Nanobody design against an LpdD-like protein from Paenibacillus

The target was an LpdD-like chaperone-like domain-containing protein from Paenibacillus sp. CAA11, possibly one domain of it. Its site was a helical surface where a tryptophan, leucines and alanines lay among acidic side chains. All structures and binding outcomes here were computed rather than measured.

Target sequence: MSRFEDLKLEVHQVGQDMLFLLTGGKSHIGAATTAYLTDGVVHVHTSSVPGHKEYTLTAELARKAASALGTTVTVIMGIHYDHLGMDDIEEIAWRTAELMNGYLMN

Starting nanobody: QVQLQESGGGLVQAGGSLRLSCKASGITVSNYPMTWYRQAPGKERELVALILTSGKTDTVDSVKGRFTISRDNVQNTVYLEMNNLKPEDTAVYYCNAFNKLTLLDYWGQGTQVTVSS

The two are predicted to dock like this:
Amino acid sequence: MSRFEDLKLEVHQVGQDMLFLLTGGKSHIGAATTAYLTDGVVHVHTSSVPGHKEYTLTAELARKAASALGTTVTVIMGIHYDHLGMDDIEEIAWRTAELMNGYLMN
Amino acid sequence: QVQLQESGGGLVQAGGSLRLSCKASGITVSNYPMTWYRQAPGKERELVALILTSGKTDTVDSVKGRFTISRDNVQNTVYLEMNNLKPEDTAVYYCNAFNKLTLLDYWGQGTQVTVSS
């Protein structure tokens, strides 16, 4: 059983746009990214709590979701686990992408 | 250009064994989390097994003890060894490589596994 099975994705509609909340462990917000399209190009803007490195995940997840949906999205990540190794960080990246992929597509 | 080519599928009797191969080009398999998925007719695609860049593996409960994911870094190939096959294992099996920097992935074309009763 993976220690990251409590990772979850919540999805909320804001008109035609989407808000995604990824949580896990002792959840507190570490980063948020808004992605939007202008002339077919995806743009991102990220706010992060200093010392948190999960901002690269919200940026790429928001870019992926905005590109797939063709709408403005915000991805918020509130993930905190103690004593993460490199395998753990890689697994978190994989699991959060898998959760997003499961929502975006078949 | 990245390509993943699955092979080793086929028709096998229940209780039998198969080994699937996923030969990669354009990437080095040891640098990517690699995954096997399967999809049976009329069902959603499901995770089967994962191997992380470190070599750590995980398998879903439905195949635990029967299926093993592994890789050969010299041949740049990922394997799925399937033992004690059951009719419910019948599906198209897909290889997937995950880019942990972009969070995008690459898919193979799939290989059919059919387990007769």
């Amino acid at each position: 059983m993976s220690r990251f099975e409590d990772l979850k994705l919540e999805v909320h509609q804001v008109g035609q746009d989407m808000l995604f909340l990824l949580t896990g462990g002792k959840s507190h917000i570490g980063a948020a990214t808004t992605a939007y399209l202008t002339d077919g190009v995806v743009h991102v803007h990220t706010s992060s709590v200093p010392g948190h490195k999960e901002y690269t995940l919200t940026a790429e997840l928001a870019r992926k979701a905005a590109s797939a949906l063709g709408t403005t999205v915000t991805v918020i990540m509130g993930i905190h686990y103690d004593h993460l190794g490199m395998d753990d960080i890689e697994e978190i990246a994989w699991r959060t992408a898998e959760l997003m992929n499961g929502y975006l597509m078949n | 250009q990245v390509q993943l080519q699955e092979s080793g599928g086929g028709l096998v009797q229940a209780g039998g064994s198969l080994r699937l191969s996923c030969k990669a080009s354009g990437i080095t398999v040891s640098n990517y989390p690699m995954t096997w998925y399967r999809q049976a007719p009329g069902k959603e695609r499901e995770l089967v097994a994962l191997i992380l860049t470190s070599g750590k593996t995980d398998t879903v409960d439905s195949v635990k003890g029967r299926f093993t994911i592994s890789r050969d870094n010299v041949q740049n190939t990922v394997y799925l060894e399937m033992n004690n096959l059951k009719p419910e294992d019948t599906a198209v099996y897909y290889c997937n490589a995950f880019n942990k920097l972009t969070l995008l992935d690459y898919w193979g074309q799939g290989t059919q596994v059919t387990v007769s009763s």

Numbering runs sequentially along each chain, without an antibody scheme. Substituted residues always belong to the binder, and the partners they touch belong to the target.

The first trial was P33G/T53S/L101F/D105N. Binder Pro33 in CDR1 rested on target Glu90, which Thr53 in CDR2 hydrogen-bonded. In CDR3, Leu101 grazed Glu60 and Asp105 grazed Asn101. The variant was predicted to engage the target more strongly than the starting design, and became the best design so far. Ser53 kept both hydrogen bonds, Gly33 made less contact, and binder Lys100 lost its salt bridge to Glu90. Asn105 may have helped by removing a negative charge near target Glu98.

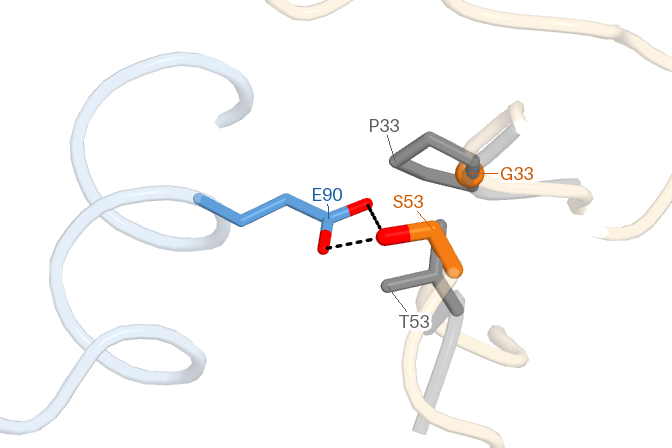
T53S and P33G beside target Glu90, with old side chains gray, new ones orange and target residues blue. The close-ups each come from a single predicted structure, whose polar contacts are dashed; only those that persist from model to model count as bonds in the text.

Next came G33H/K56N/D58I/F98Y. Gly33 skimmed Glu90, CDR2's Lys56 lay against Asp87, Asp58 sat near the like-charged Glu91, and CDR3's Phe98 covered Ala93, Trp94 and Ala97. The change sharply decreased predicted affinity, leaving no reliable binding geometry. Losing a positive charge or adding a hydroxyl over a nonpolar patch could have contributed.

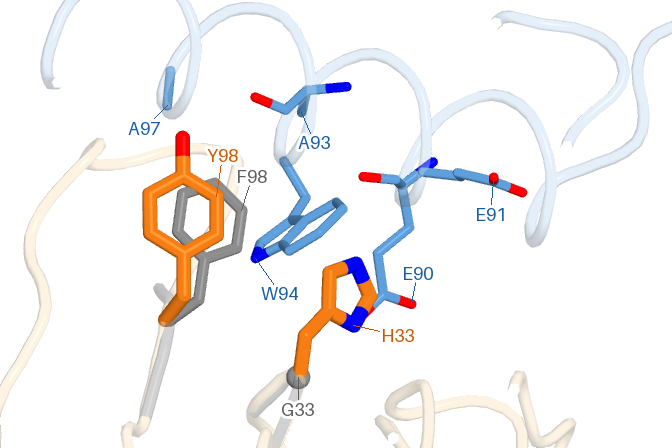
F98Y and G33H, overlaid on the earlier pose, with target Glu90, Ala93, Trp94 and Ala97.

G33L/S54A/K56R revisited Gly33 and Lys56 and replaced Ser54, which hydrogen-bonded to Asp87. The modelled complex was likely tighter than with the best design so far, and these substitutions were carried forward. Leu33 reached both Glu90 and Trp94, binder Thr35 also met Trp94, and Arg56 formed a salt bridge with Glu91. Nonpolar packing and charge pairing plausibly outweighed the lost serine bond.

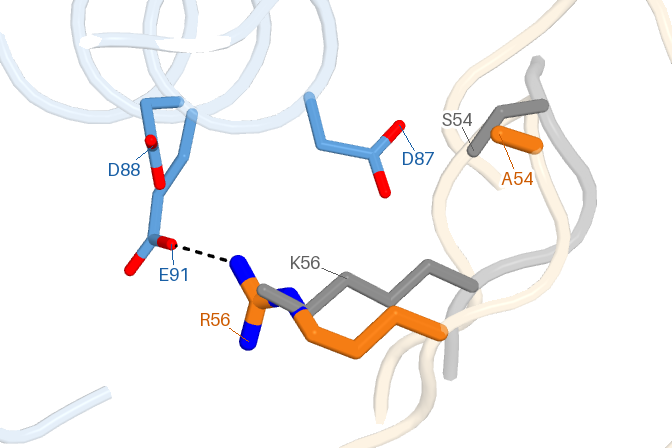
K56R and S54A with target Asp87, Asp88 and Glu91.

In Y32L/L33F/A54L/K100F, Tyr32 had brushed Glu90, Leu33 had bridged Glu90 and Trp94, Ala54 had grazed Asp87, and Lys100 had leaned on Glu90. This variant was predicted to bind far less strongly than the best design so far. Leu32 made no lasting contact, though Phe33 kept its partners, Leu54 met Asp87 and Phe100 reached Ala93. Trading a positive charge for greasy bulk beside acids may have been costly.

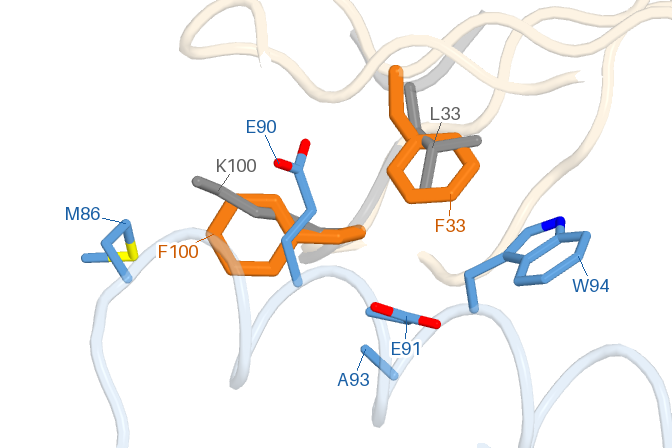
L33F and K100F with target Glu90, Ala93 and Trp94.

L33A/F98D/F101L/T102Y altered both Leu33 and Phe98 against Trp94, plus two CDR3 residues that only skimmed Glu60. Predicted affinity fell steeply, and the binder could not be placed with confidence. Asp98 was a likely culprit, as a charge would suit the nonpolar patch poorly.

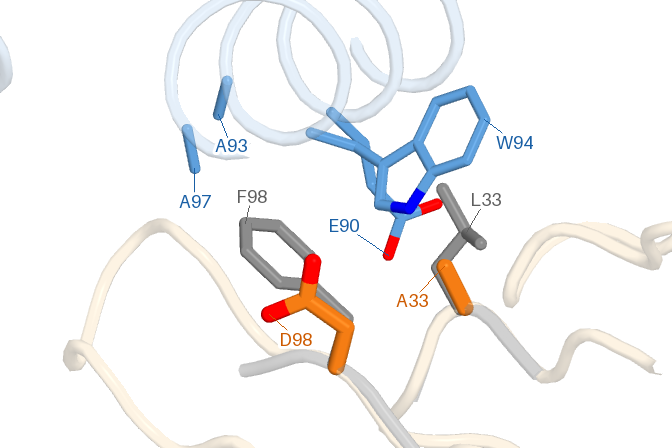
F98D and L33A, overlaid on the earlier pose, with target Glu90, Ala93, Trp94 and Ala97.

L33A/A54S/R56D/L103G changed Leu33, Ala54, the Arg56 paired with Glu91, and CDR3's Leu103, which rested against Glu60 and Leu61. The complex was expected to be far looser than with the best design so far. No dependable pose emerged. Asp56 would have turned attraction into repulsion, while Gly103 offered no side chain for packing.

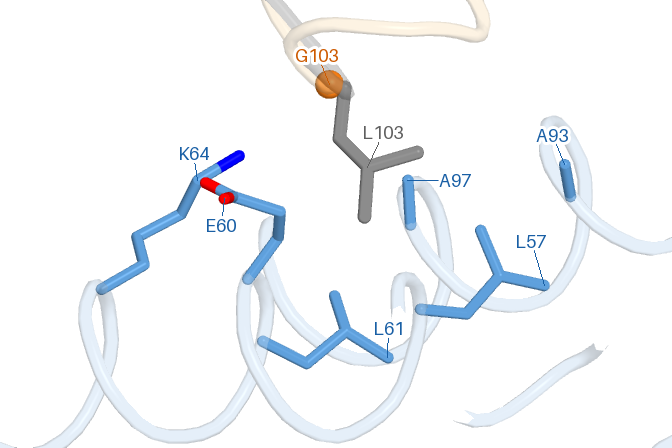
L103G with target Leu57, Glu60, Leu61 and Lys64.

L33A/S53T/L103G/N105Q shortened the same leucines, and altered Ser53, bonded to Glu90, and Asn105, lightly touching target Glu98 and Asn101. The variant engaged the target far less strongly in the prediction. Thr53 kept the hydrogen bonds, but Ala33 only brushed its partners and Gly103 made just a backbone bond to Lys64. Lost leucine packing was the probable cost.

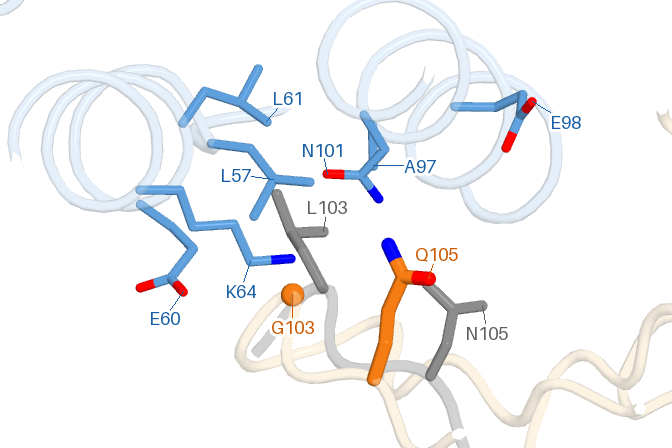
L103G and N105Q with target Glu60, Leu61, Lys64, Glu98 and Asn101.

L52Q/S53D/N105F replaced CDR2's Leu52, which lay across Asp87 and Glu90, along with Ser53 and Asn105. The change decreased predicted affinity. Gln52 gained hydrogen bonds and Phe105 spread over Trp94 and its neighbors, but Asp53 put a negative charge beside Asp87 and Glu90, which may have outweighed those gains.

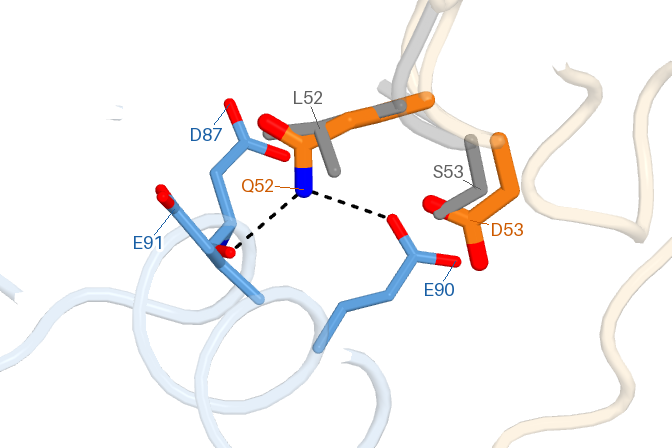
L52Q and S53D with target Asp87, Glu90 and Glu91.

N99Y changed a CDR3 asparagine with no persistent target contact. The modelled complex was likely no different in tightness from the best design so far, which was retained. The tyrosine found no partner either.

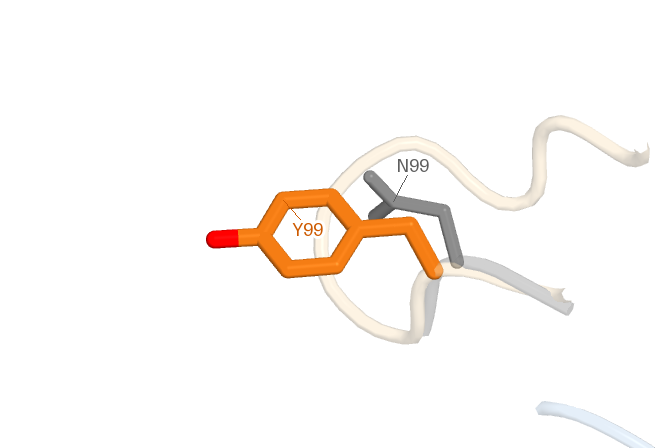
N99Y, with no target residue near enough to draw.

L33H/L50I/F98V/K100L altered Leu33, CDR2's Leu50 and Phe98, all against Trp94, and Lys100 beside Glu90. The variant was predicted to engage far less strongly, with no trustworthy pose. Reshaping several sides of the tryptophan's enclosure at once probably spoiled the fit.

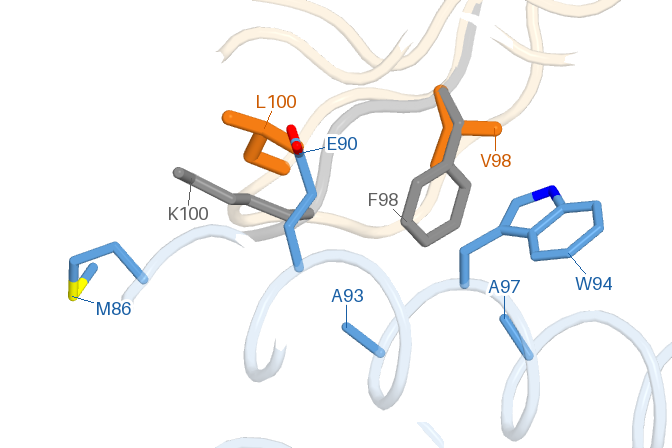
F98V and K100L, overlaid on the earlier pose, with target Glu90, Ala93, Trp94 and Ala97.

L33Q/L50S/D58S/T102I replaced the two leucines at Trp94, Asp58, now bonded to the backbone of target Met1, and Thr102 near Glu60. Computed affinity dropped greatly and the docking was uncertain. Small or polar replacements would likely have covered the tryptophan ring poorly.

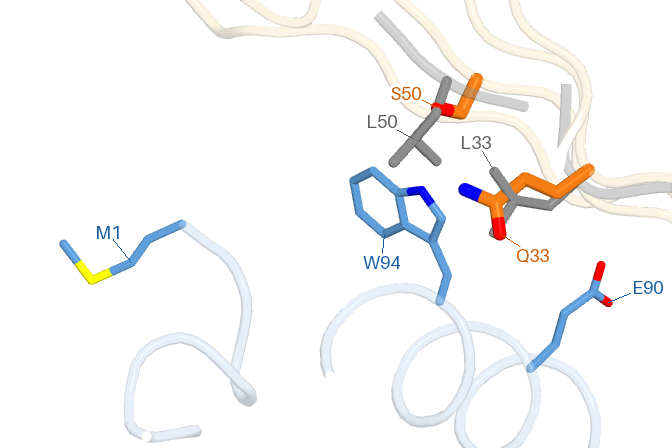
L33Q and L50S with target Met1, Glu90 and Trp94.

T35V/L50K/L103R changed Thr35 and Leu50, both against Trp94, and Leu103 at Glu60 and Leu61. The complex was predicted to be looser than with the best design so far. Val35 loosened its contact, and Lys50 paired with Glu91 but approached target Arg95. Arg103 added hydrogen bonds to Thr96 and the Ala93 backbone. These may not have repaid the cost of placing charges on nonpolar surface.

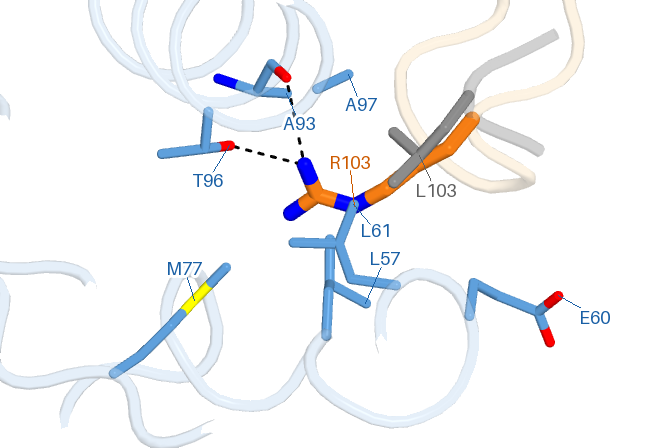
L103R with target Leu57, Glu60, Leu61, Ala93 and Thr96.

T35P/S53P/F101S replaced Thr35 at Trp94, Ser53 at Glu90 and Phe101 near Glu60. The variant was expected to bind less strongly. Pro35 still met Trp94, but Pro53, lacking both a hydroxyl and a backbone NH, lost both bonds to Glu90. A new backbone bond from binder Leu33 apparently did not compensate.

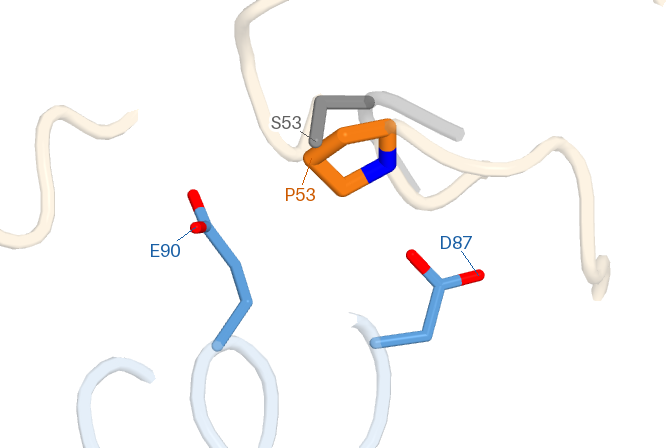
S53P with target Asp87 and Glu90.

L104A trimmed a CDR3 leucine that had no regular contact with the target. It left predicted affinity essentially unaltered and was not kept. Ala104 likewise stayed clear of the target.

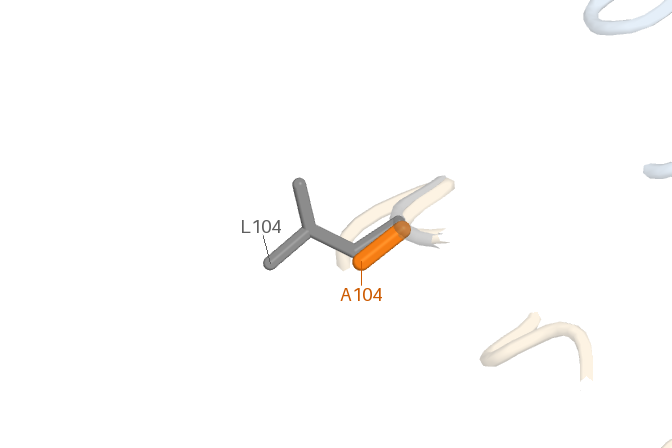
L104A, with no target residue within drawing range.

L33E/D58S/F101L changed Leu33 at Glu90 and Trp94, Asp58 at Met1 and Phe101 near Glu60. The modelled complex was likely far looser, and its arrangement was unreliable. A glutamate at position 33 would probably have repelled Glu90 and suited Trp94 poorly.

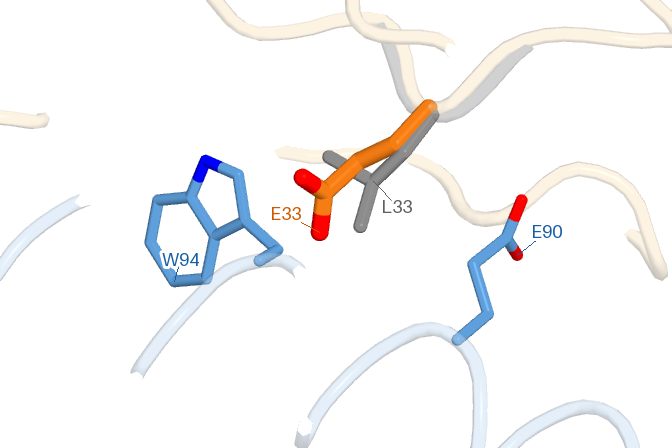
L33E, overlaid on the earlier pose, with target Glu90 and Trp94.

L52F enlarged the leucine lying across Asp87 and Glu90. This variant was predicted to engage the target more strongly, and became the best design so far. The ring also reached Glu91, binder Ala54 and Arg56 gained backbone hydrogen bonds to Asp87, and Arg56 added a salt bridge with Asp88. Binder Thr35 lost Trp94 and Tyr37 lost its bond to Glu98, so better seating of CDR2 seemed to matter more.

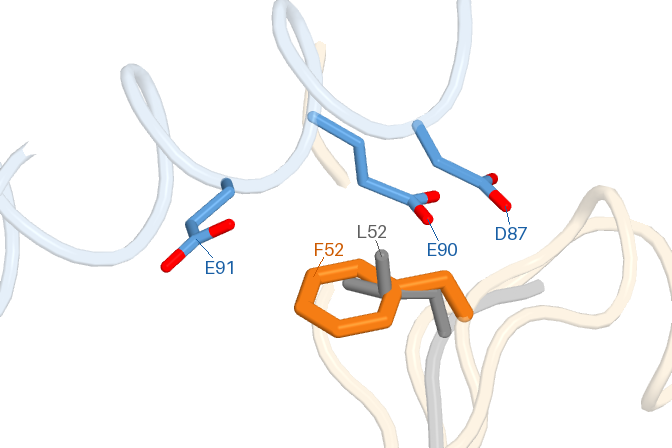
L52F with target Asp87, Glu90 and Glu91.

F52Y/A54H/K100I/T102R altered that new ring, Ala54 bonded to Asp87, Lys100 against Glu90 and Thr102 near Glu60. The change lowered predicted affinity. Tyr52 kept the same partners, His54 reached Met86 and Ile100 reached Ala93, but binder Leu33 left Glu90 and Asp58 neared Glu91. The contacts pointed to no single cause.

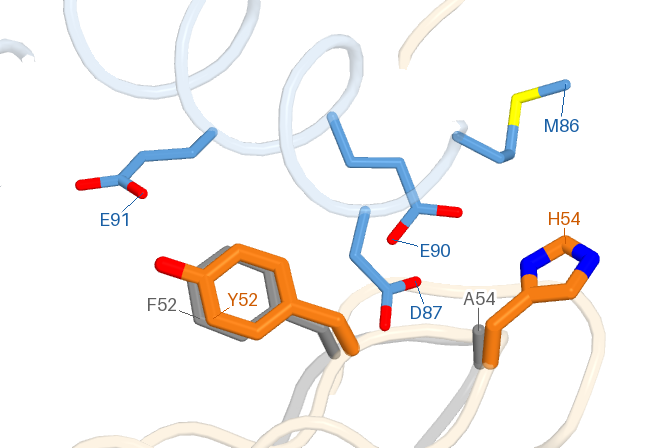
F52Y and A54H with target Met86, Asp87, Glu90 and Glu91.

L33I/S53R/G55N/F101L changed Leu33 at Glu90 and Trp94, Ser53 bonded to Glu90, Gly55 skimming Asp87 and Phe101 near Glu60. The complex was expected to be far looser than with the best design so far. Ile33 kept its partners and Arg53 formed a salt bridge with Glu90, but binder Arg56 lost its backbone bond to Asp87 and its pairing with Asp88. Larger residues at 53 and 55 may have unseated the loop.

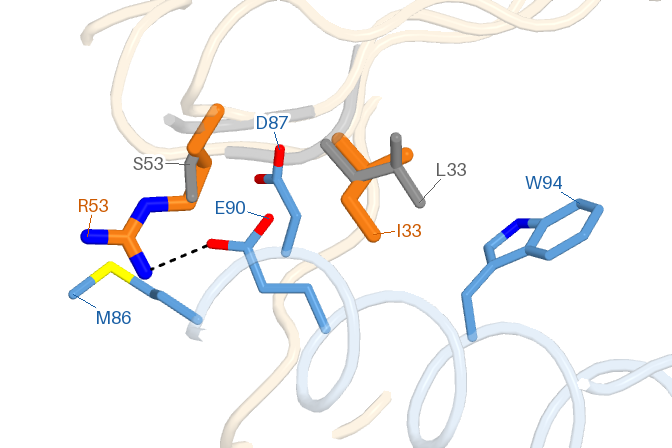
S53R and L33I with target Asp87, Glu90 and Trp94.

The best design overall was the L52F variant, carrying P33L/L52F/T53S/S54A/K56R/L101F/D105N relative to the start. It had a confidently modelled interface and was predicted to bind far better than the starting nanobody.

Final sequence: QVQLQESGGGLVQAGGSLRLSCKASGITVSNYLMTWYRQAPGKERELVALIFSAGRTDTVDSVKGRFTISRDNVQNTVYLEMNNLKPEDTAVYYCNAFNKFTLLNYWGQGTQVTVSS

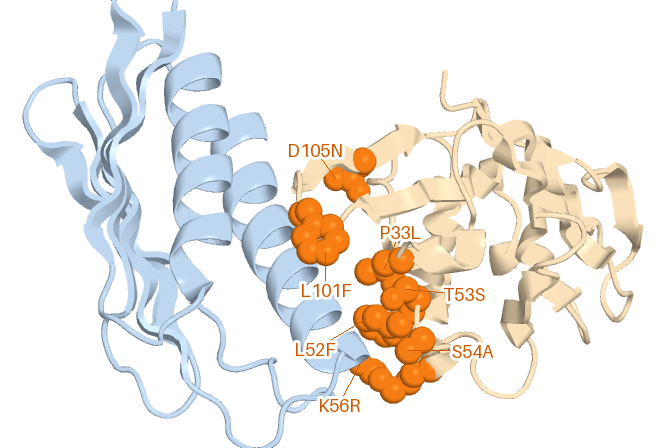
The final complex, with the target pale blue, the binder pale orange and side chains differing from the start as orange spheres.

The predictions favored nonpolar cover for target Trp94, supplied by binder Leu33, framework Leu47, Leu50 and Phe98, with Leu103 against target Glu60 and Leu61. Along the target's acidic stretch from Asp87 to Glu91, they favored phenylalanine at binder position 52, a small hydrogen-bond donor at 53, arginine at 56 and a retained Lys100. Only Phe52 was isolated as a gain, so the other preferences rest on grouped substitutions and modelled contacts. Binder positions 99 and 104 each tolerated the one substitution tried. The predictions argued against acids at 33, 53 or 56, polar residues in place of those covering Trp94, stripping the side chain from 103, and proline or bulk at 53.